# Side-chain swaps in an antibody Fv against a CDGSH iron-sulfur protein

Target, a CDGSH iron-sulfur domain-containing protein from Planctomycetota: MSEEKLTIRMREHGPLVLPAKFIIVDHLGNPFPLPVGKENVALCRCGASKAKPFCDGSHKACGFQASETAPAPPAAPPIS

Starting Fv, numbered sequentially along each chain: VH: EVQLVQSGGGLVQPGRSLRLSCTASGFIFSFFSMSWVRQAPGKGLEWVGFISTKLYSYTTEYAASVKGRFTISRDDSKSIAYLQMNSLKTEDTAVYYCTRRDDDDDYWGQGTLVTVSS VL: DVVMTQSPLSLPVTPGEPASISCRSSQSLEYFPGFSNLDWYLQKPGQSPQLLIYLASGRSSGVPDRFSGSGSGTDFTLKISRVEAEDVGVYYCMQTTPGGPLTFGPGTKVDIK

Structure prediction before any mutation:
Amino acid sequence: MSEEKLTIRMREHGPLVLPAKFIIVDHLGNPFPLPVGKENVALCRCGASKAKPFCDGSHKACGFQASETAPAPPAAPPIS
Amino acid sequence: EVQLVQSGGGLVQPGRSLRLSCTASGFIFSFFSMSWVRQAPGKGLEWVGFISTKLYSYTTEYAASVKGRFTISRDDSKSIAYLQMNSLKTEDTAVYYCTRRDDDDDYWGQGTLVTVSS
Amino acid sequence: DVVMTQSPLSLPVTPGEPASISCRSSQSLEYFPGFSNLDWYLQKPGQSPQLLIYLASGRSSGVPDRFSGSGSGTDFTLKISRVEAEDVGVYYCMQTTPGGPLTFGPGTKVDIK
Repeated sequence: MSEEKLTIRMREHGPLVLPAKFIIVDHLGNPFPLPVGKENVALCRCGASKAKPFCDGSHKACGFQASETAPAPPAAPPIS
Repeated sequence: EVQLVQSGGGLVQPGRSLRLSCTASGFIFSFFSMSWVRQAPGKGLEWVGFISTKLYSYTTEYAASVKGRFTISRDDSKSIAYLQMNSLKTEDTAVYYCTRRDDDDDYWGQGTLVTVSS
Repeated sequence: DVVMTQSPLSLPVTPGEPASISCRSSQSLEYFPGFSNLDWYLQKPGQSPQLLIYLASGRSSGVPDRFSGSGSGTDFTLKISRVEAEDVGVYYCMQTTPGGPLTFGPGTKVDIK
């Protein structure tokens, strides 16, 4: 069975970048407005954004550092 | 490192067709929309159009000046974006750039000159 | 289509002095609260364009602090606090309003006088 997944990308030293196909809600369940027609939305990782949960570029001013890479996956068996 | 290497330009007569290629490396090509921008000699930048990703059904948009004559496509398996230019006019003479945008960063190809003249 | 204008079209500068470039759009570019669909590009002589400023005020990766963008609605400004020799080139604003063609301003040529 194949499985379709959306990708969330971590920008080095920056936000999480998501496709604009999510509904993003506050802690009370109210949806945040999203930019119509934009393909992606960027969420703050650094905690310094003045427009939380969205990235406003504050990660650059505060010197946020995050360059972690994913662990290597186990070797996949050959497809035959 | 991210690279966009362009090919396919040249001299053509009005009414003819030409296809430009933009070969990407150093990033996962299928994650990004691709755009084309042109610059006539001695003039400013003009957006030509873009193609979105598979997630957005490869939707395209075009500038009015080229709509109906130009077609943007992509081959994600080869990491190549294409600009098919039909019914070329002398006013299509320009350097053509492919470009990829990622939020607060961008990359541009080296540019490909297309000259349309008799 | 959204029409973009820039002022001045030519800006001779002395190194070490500030410079300021205006960009105006025919309709509001505010698309999302606190965000405007306005980018700034620099094309240095003989080079491909490069992104300087995104969303009116955000600096692109690797862009020095001397570049800043401001403005909202229909009026936007790019400032260079202390011009350096490598800052010569043509500066373009570009609107990125969804649902229509993207458009560049006519460009502002910055030269050493």

All structures and binding outcomes described here were computed by a predictive model, not measured.

## Trial 1

VH p.Leu55Asp/p.Asp103Tyr lowered predicted affinity relative to the starting design, the initial reference. VH Leu55, in CDR-H2, had rested against target Leu6, Pro19 and Lys21, whereas VH Asp103 only grazed target Arg11 and Val17. The variant could not be placed reliably, but burying a carboxylate against leucine and proline would plausibly be costly.

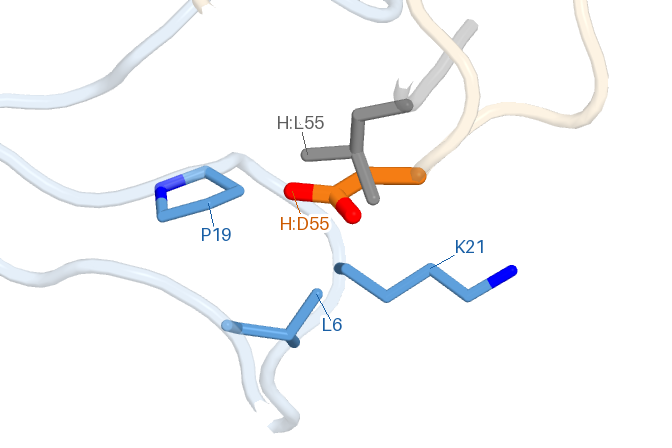
VH p.Leu55Asp near target Leu6, Pro19 and Lys21, with the old side chain gray, the new one orange and target residues blue. Dashes in these pictures mark polar contacts in a single prediction; the text goes by what most predictions agree on, which may be fewer bonds.

## Trial 2

VH p.Phe32Ala/p.Leu55Thr/p.Tyr56Phe with VL p.Arg59Ile was predicted to bind more weakly. VH Phe32 had lain against target Arg9, and VH Tyr56 had hydrogen-bonded to the backbone of target Ala20 and Glu39. VL Arg59 was peripheral. No dependable pose emerged; losing the tyrosine hydroxyl and shrinking hydrophobic side chains could both have contributed.

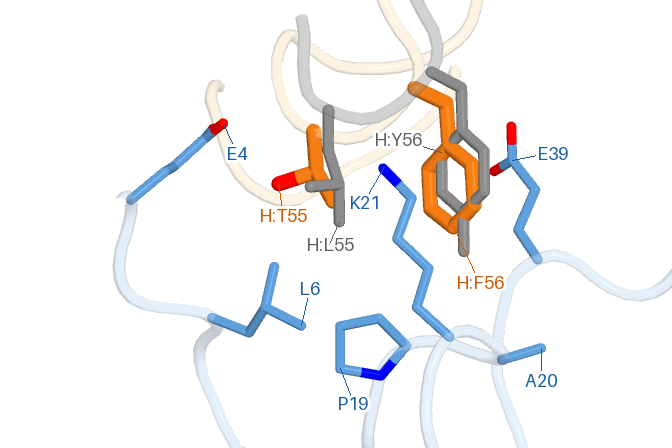
VH p.Leu55Thr/p.Tyr56Phe with target Leu6, Pro19, Ala20, Lys21 and Glu39.

## Trial 3

For VH p.Leu55Ala with VL p.Tyr31Asp, the predicted effect was negative. VL Tyr31 had leaned on target Pro35. The new arrangement was uncertain, although alanine was probably too short to cover target Leu6 and Pro19 as leucine had.

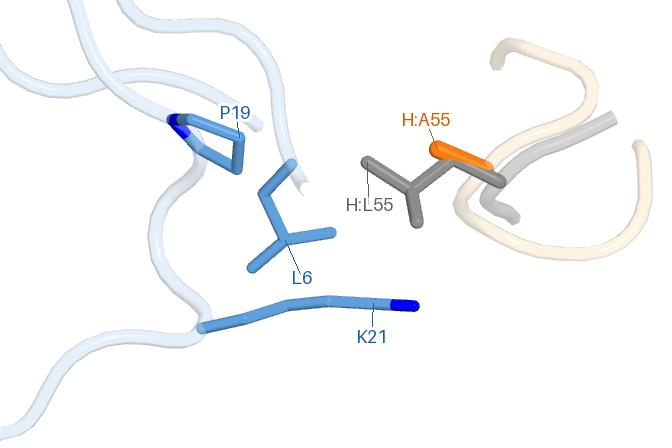
VH p.Leu55Ala beside target Leu6, Pro19 and Lys21.

## Trial 4

Predicted affinity was lower with VH p.Ser33His and VL p.Ser60Glu. VH Ser33 had hydrogen-bonded to target Glu39, while VL Ser60 merely brushed target Lys60. An imidazole may have been too bulky for the first site, but without a trustworthy pose this remained conjecture.

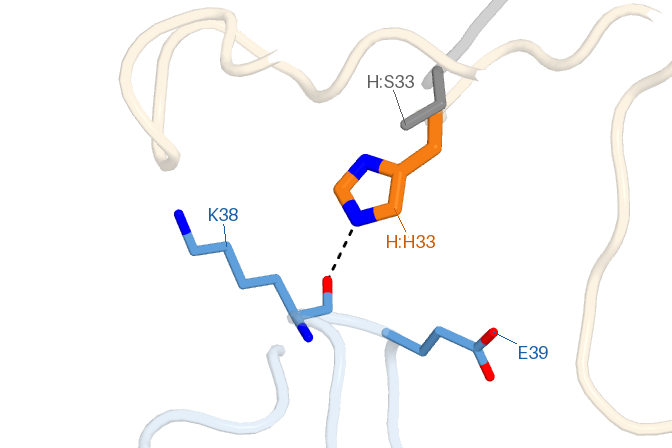
VH p.Ser33His beside target Lys38 and Glu39.

## Trial 5

VL p.Tyr31Asp/p.Phe32Val left predicted affinity essentially unchanged, and the reference was retained. VL Asp31 made little contact, and VL Val32 met target Leu34 and Pro35, where the phenylalanine had covered target Pro33, Leu34 and Phe54. VL Phe35 now reached target Phe54, perhaps compensating. Tolerance of VL Asp31 here suggested that the VH swap mattered more in trial 3.

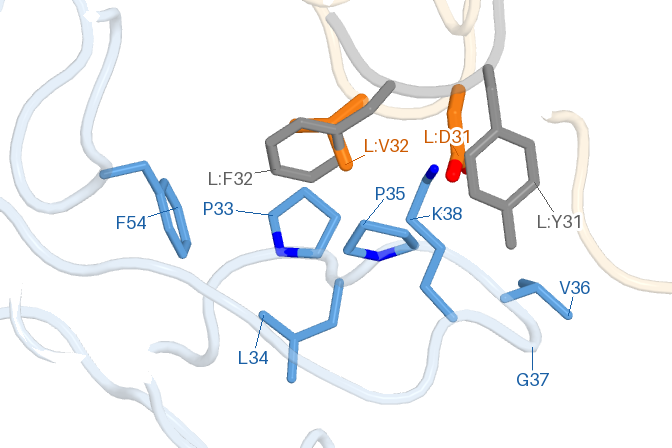
VL p.Tyr31Asp/p.Phe32Val with target Pro33 to Lys38 and Phe54.

## Trial 6

VH p.Phe31Leu/p.Asp104Glu was predicted to bind more tightly and became the reference. VH Leu31 kept contact with target Thr7 but lost target Arg9. In CDR-H3, VH Glu104 preserved the salt bridges to target Arg11 and Lys60, lay along that arginine and added a hydrogen bond to target His59. An extra methylene plausibly extended the carboxylate's reach, though neither swap was tested alone.

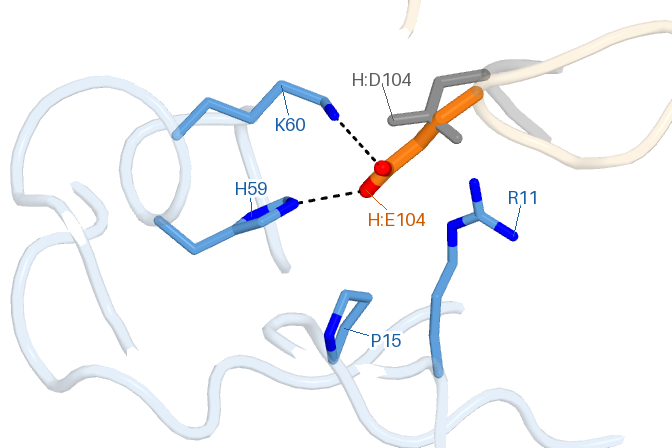
VH p.Asp104Glu among target Arg11, Pro15, His59 and Lys60.

## Trial 7

VH p.Glu104Thr with VL p.Tyr31Arg gave much lower predicted affinity. Threonine could not reproduce the salt bridges of VH Glu104, and arginine introduced positive charge where VL Tyr31 had touched target Pro35 and Lys38. Either could have hurt; the variant's position on the target was unresolved.

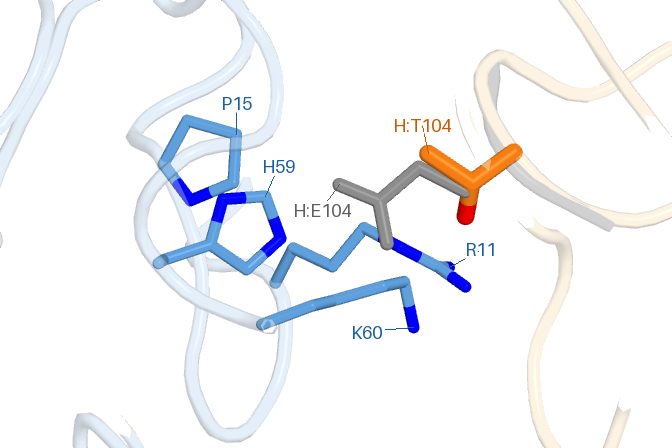
VH p.Glu104Thr, laid onto the earlier design's pose, with target Arg11, Pro15, His59 and Lys60.

## Trial 8

The predicted effect of VH p.Tyr56Lys with VL p.Arg59Gln was negative. Besides its hydrogen bonds, VH Tyr56 had set its ring against target Lys21 and Glu39; VL Arg59 had only skimmed target Lys60. No reliable complex was obtained, but a flexible cation beside target Lys21 seemed a poor substitute for that ring.

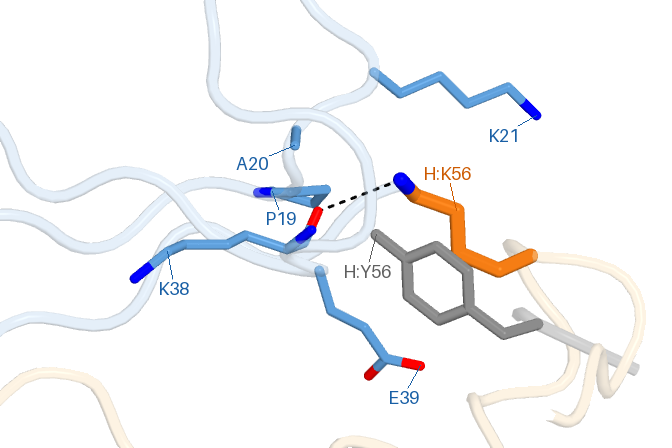
VH p.Tyr56Lys near target Pro19, Ala20, Lys21 and Glu39.

## Trial 9

VH p.Leu55Phe with VL p.Tyr31Leu was predicted to bind far more weakly. Both new side chains were hydrophobic, yet the variant found no convincing placement. Together with the earlier swaps at VH 55, this hinted that the surface at target Leu6 and Pro19 suited leucine's particular shape, although every such variant carried other changes.

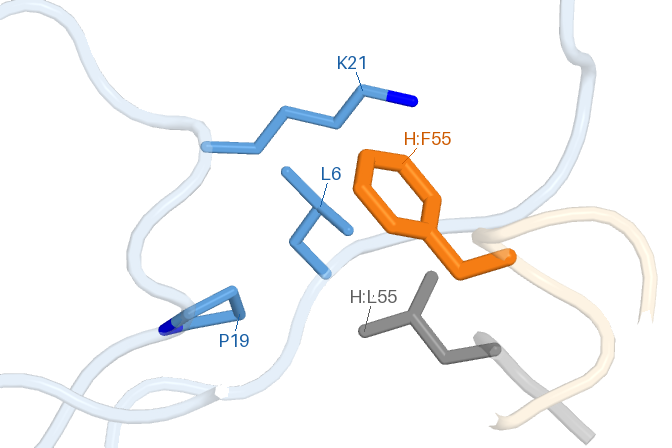
VH p.Leu55Phe against target Leu6, Pro19 and Lys21.

## Trial 10

With VH p.Asp102Glu and VL p.Phe35Leu/p.Pro98Thr/p.Gly99Asp, predicted affinity was much higher, making this the reference. VH Glu102 kept the salt bridges to target Arg9 and Arg11 and gained a hydrogen bond to target Asn40. VL Leu35 still touched target Ala51 and Asp56, trading target Cys55 for Phe54.

In CDR-L3, VL Thr98 retained contact with target Gly37. Where glycine had made no lasting contact, VL Asp99 lay against target Lys38 and hydrogen-bonded to the backbone of target Gly37 and Glu39, despite the latter's like charge. The added hydrogen bonds probably helped, but no single swap could be credited.

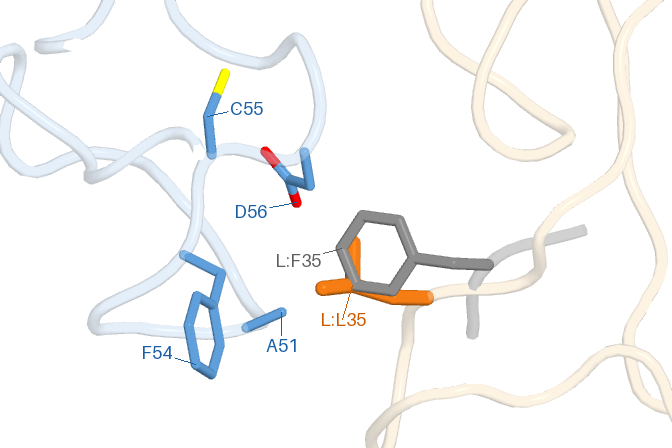
VL p.Phe35Leu with target Ala51, Phe54, Cys55 and Asp56.

## Trial 11

VH p.Phe32Asn/p.Ser33Asp with VL p.Ser57Gly/p.Asp99Glu had a strongly negative predicted effect. VH Asn32 lost target Arg9, and VH Asp33 placed a carboxylate beside target Glu39, probably causing repulsion. VL Gly57 gave up only a marginal contact, but VL Glu99 kept none of the aspartate's interactions. Lengthening an acidic side chain was thus no general recipe.

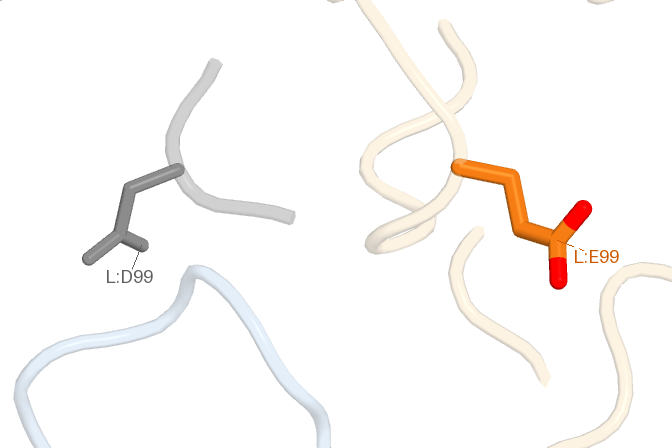
VL p.Asp99Glu, with the old binder laid onto the new pose and no target residue close enough to draw.

## Trial 12

Predicted affinity rose with VH p.Thr53Ser and VL p.Thr96Asn, and both were carried into the reference. VH Thr53 had scarcely reached target Glu39, whereas serine hydrogen-bonded to it through both side chain and backbone. Removing the methyl group may have allowed a closer approach. VL Asn96 kept the existing backbone hydrogen bond to target Lys38, and its contribution could not be separated.

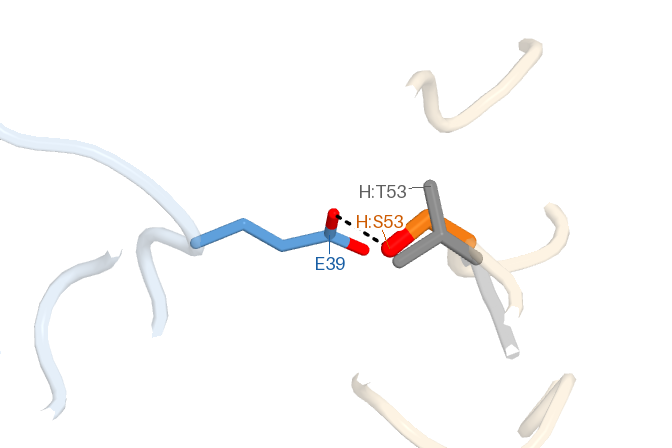
VH p.Thr53Ser beside target Glu39.

## Trial 13

VH p.Phe50Pro/p.Tyr56Phe with VL p.Tyr31Ile/p.Phe32Asp sharply reduced predicted affinity. VH Phe56 still lay on the target but lacked the tyrosine's hydrogen bonds. VL Ile31 lost target Leu34 and Pro35, and VL Asp32 largely withdrew from target Phe32, Pro33, Ala51 and Phe54, a nonpolar patch ill suited to charge. VH Pro50 may also have distorted the backbone.

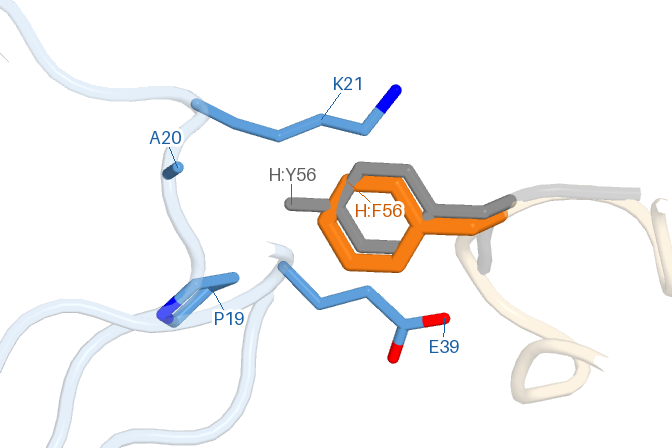
VH p.Tyr56Phe with target Pro19, Ala20, Lys21 and Glu39.

## Trial 14

VH p.Ser53Gly/p.Lys54Gln with VL p.Leu35Ala/p.Thr98Leu was predicted to bind much more weakly. None of the new residues held a stable contact. The hydrogen bonds from VH 53 to target Glu39 disappeared, as did the contacts of VL 35 with target Ala51, Phe54 and Asp56 and of VL 98 with target Gly37. Such widespread loss suggested a shift of the whole Fv.

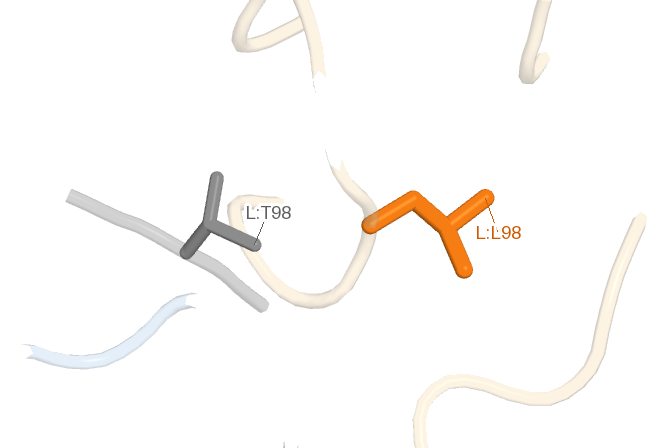
VL p.Thr98Leu, with the old binder laid onto the new pose and no target residue within drawing range.

## Trial 15

For VL p.Pro33Asn/p.Asn37Arg, predicted affinity was lower. VL 33 remained at the margin of the interface. VL Asn37 had hydrogen-bonded to target Lys38, but arginine brought a like charge near that lysine instead. Repulsion was a likely cause, although neighboring CDR-L1 contacts also shifted.

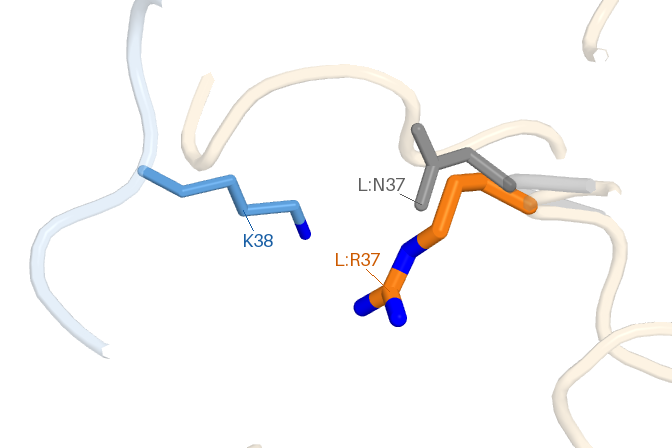
VL p.Asn37Arg beside target Lys38.

## Trial 16

A large negative effect was predicted for VH p.Ser53Leu with VL p.Tyr31Trp/p.Leu35Ala/p.Asp99Ala. VL Trp31 extended its contacts to target Phe54, but VL Ala35 retained only a glancing touch on target Ala51. VH Leu53 lost the hydrogen bonds to target Glu39, and VL Ala99 those to the target backbone. These losses apparently outweighed anything the larger ring offered.

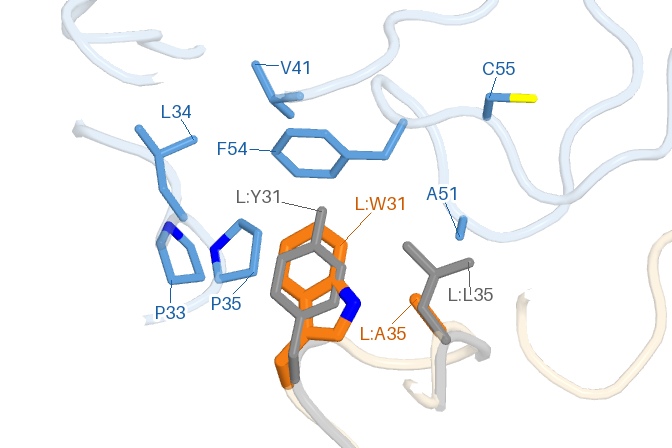
VL p.Tyr31Trp/p.Leu35Ala with target Pro33, Leu34, Pro35, Ala51 and Phe54.

## Trial 17

VH p.Glu104Phe with VL p.Leu35Val gave far lower predicted affinity. VH Phe104 touched target Pro15, Ala42, Cys55, Gly57 and His59, but forfeited the hydrogen bond to that histidine. Nearby, VH Glu102 lost its bond to target Asn40, and VH Asp103 switched its salt bridge from target Arg11 to Lys38. The shorter VL Val35 lost target Phe54. Broader nonpolar contact seemingly could not replace the polar network.

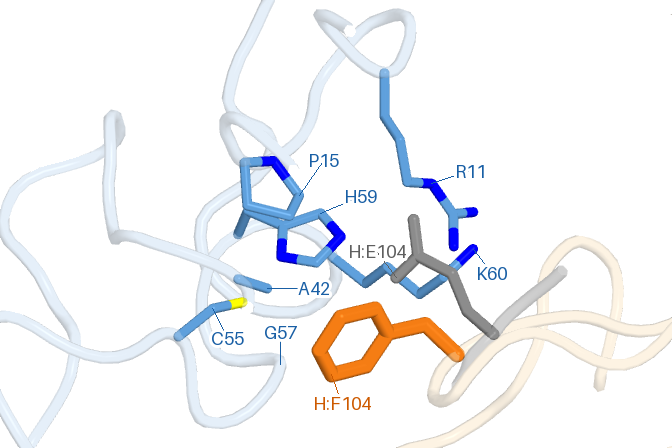
VH p.Glu104Phe among target Arg11, Pro15, Ala42, Cys55, Gly57 and His59.

## The resulting design and the target's preferences

The best design was that of trial 12, combining VH p.Phe31Leu/p.Thr53Ser/p.Asp102Glu/p.Asp104Glu with VL p.Phe35Leu/p.Thr96Asn/p.Pro98Thr/p.Gly99Asp. It was predicted to bind far more tightly than the starting Fv, with moderate confidence in the modelled interface.

Final sequence: VH: EVQLVQSGGGLVQPGRSLRLSCTASGFIFSLFSMSWVRQAPGKGLEWVGFISSKLYSYTTEYAASVKGRFTISRDDSKSIAYLQMNSLKTEDTAVYYCTRREDEDDYWGQGTLVTVSS VL: DVVMTQSPLSLPVTPGEPASISCRSSQSLEYFPGLSNLDWYLQKPGQSPQLLIYLASGRSSGVPDRFSGSGSGTDFTLKISRVEAEDVGVYYCMQNTTDGPLTFGPGTKVDIK

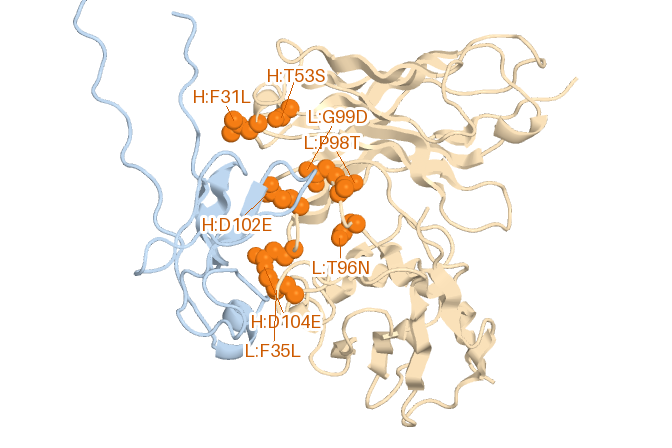
The whole final complex, with the target pale blue, the binder pale orange and side chains that differ from the start as orange spheres.

Because swaps were always combined, preferences at individual positions remained inferences. The predictions favored an acidic CDR-H3 facing target Arg9, Arg11 and His59, with glutamate at VH 102 and 104 and aspartate at VH 103 and 105. Around target Lys38 and Glu39 they favored well-placed hydrogen bonding from VH Ser53, VH Tyr56, VL Asn37 and VL Asp99. They also favored fitted nonpolar contacts: VH Leu55 on target Leu6 and Pro19, VH Phe32 on target Arg9, and VL Leu35 near target Ala51 and Phe54. Aromatics at VL 31 and 32 covered the adjoining surface, though they had been replaceable in the starting design.

The predictions disfavored new positive charge beside target Lys38, an acid at VH 33 beside target Glu39, replacing VH Leu55, shrinking VL Leu35, and giving up the hydrogen-bonding groups at VH 53, 56 and 104.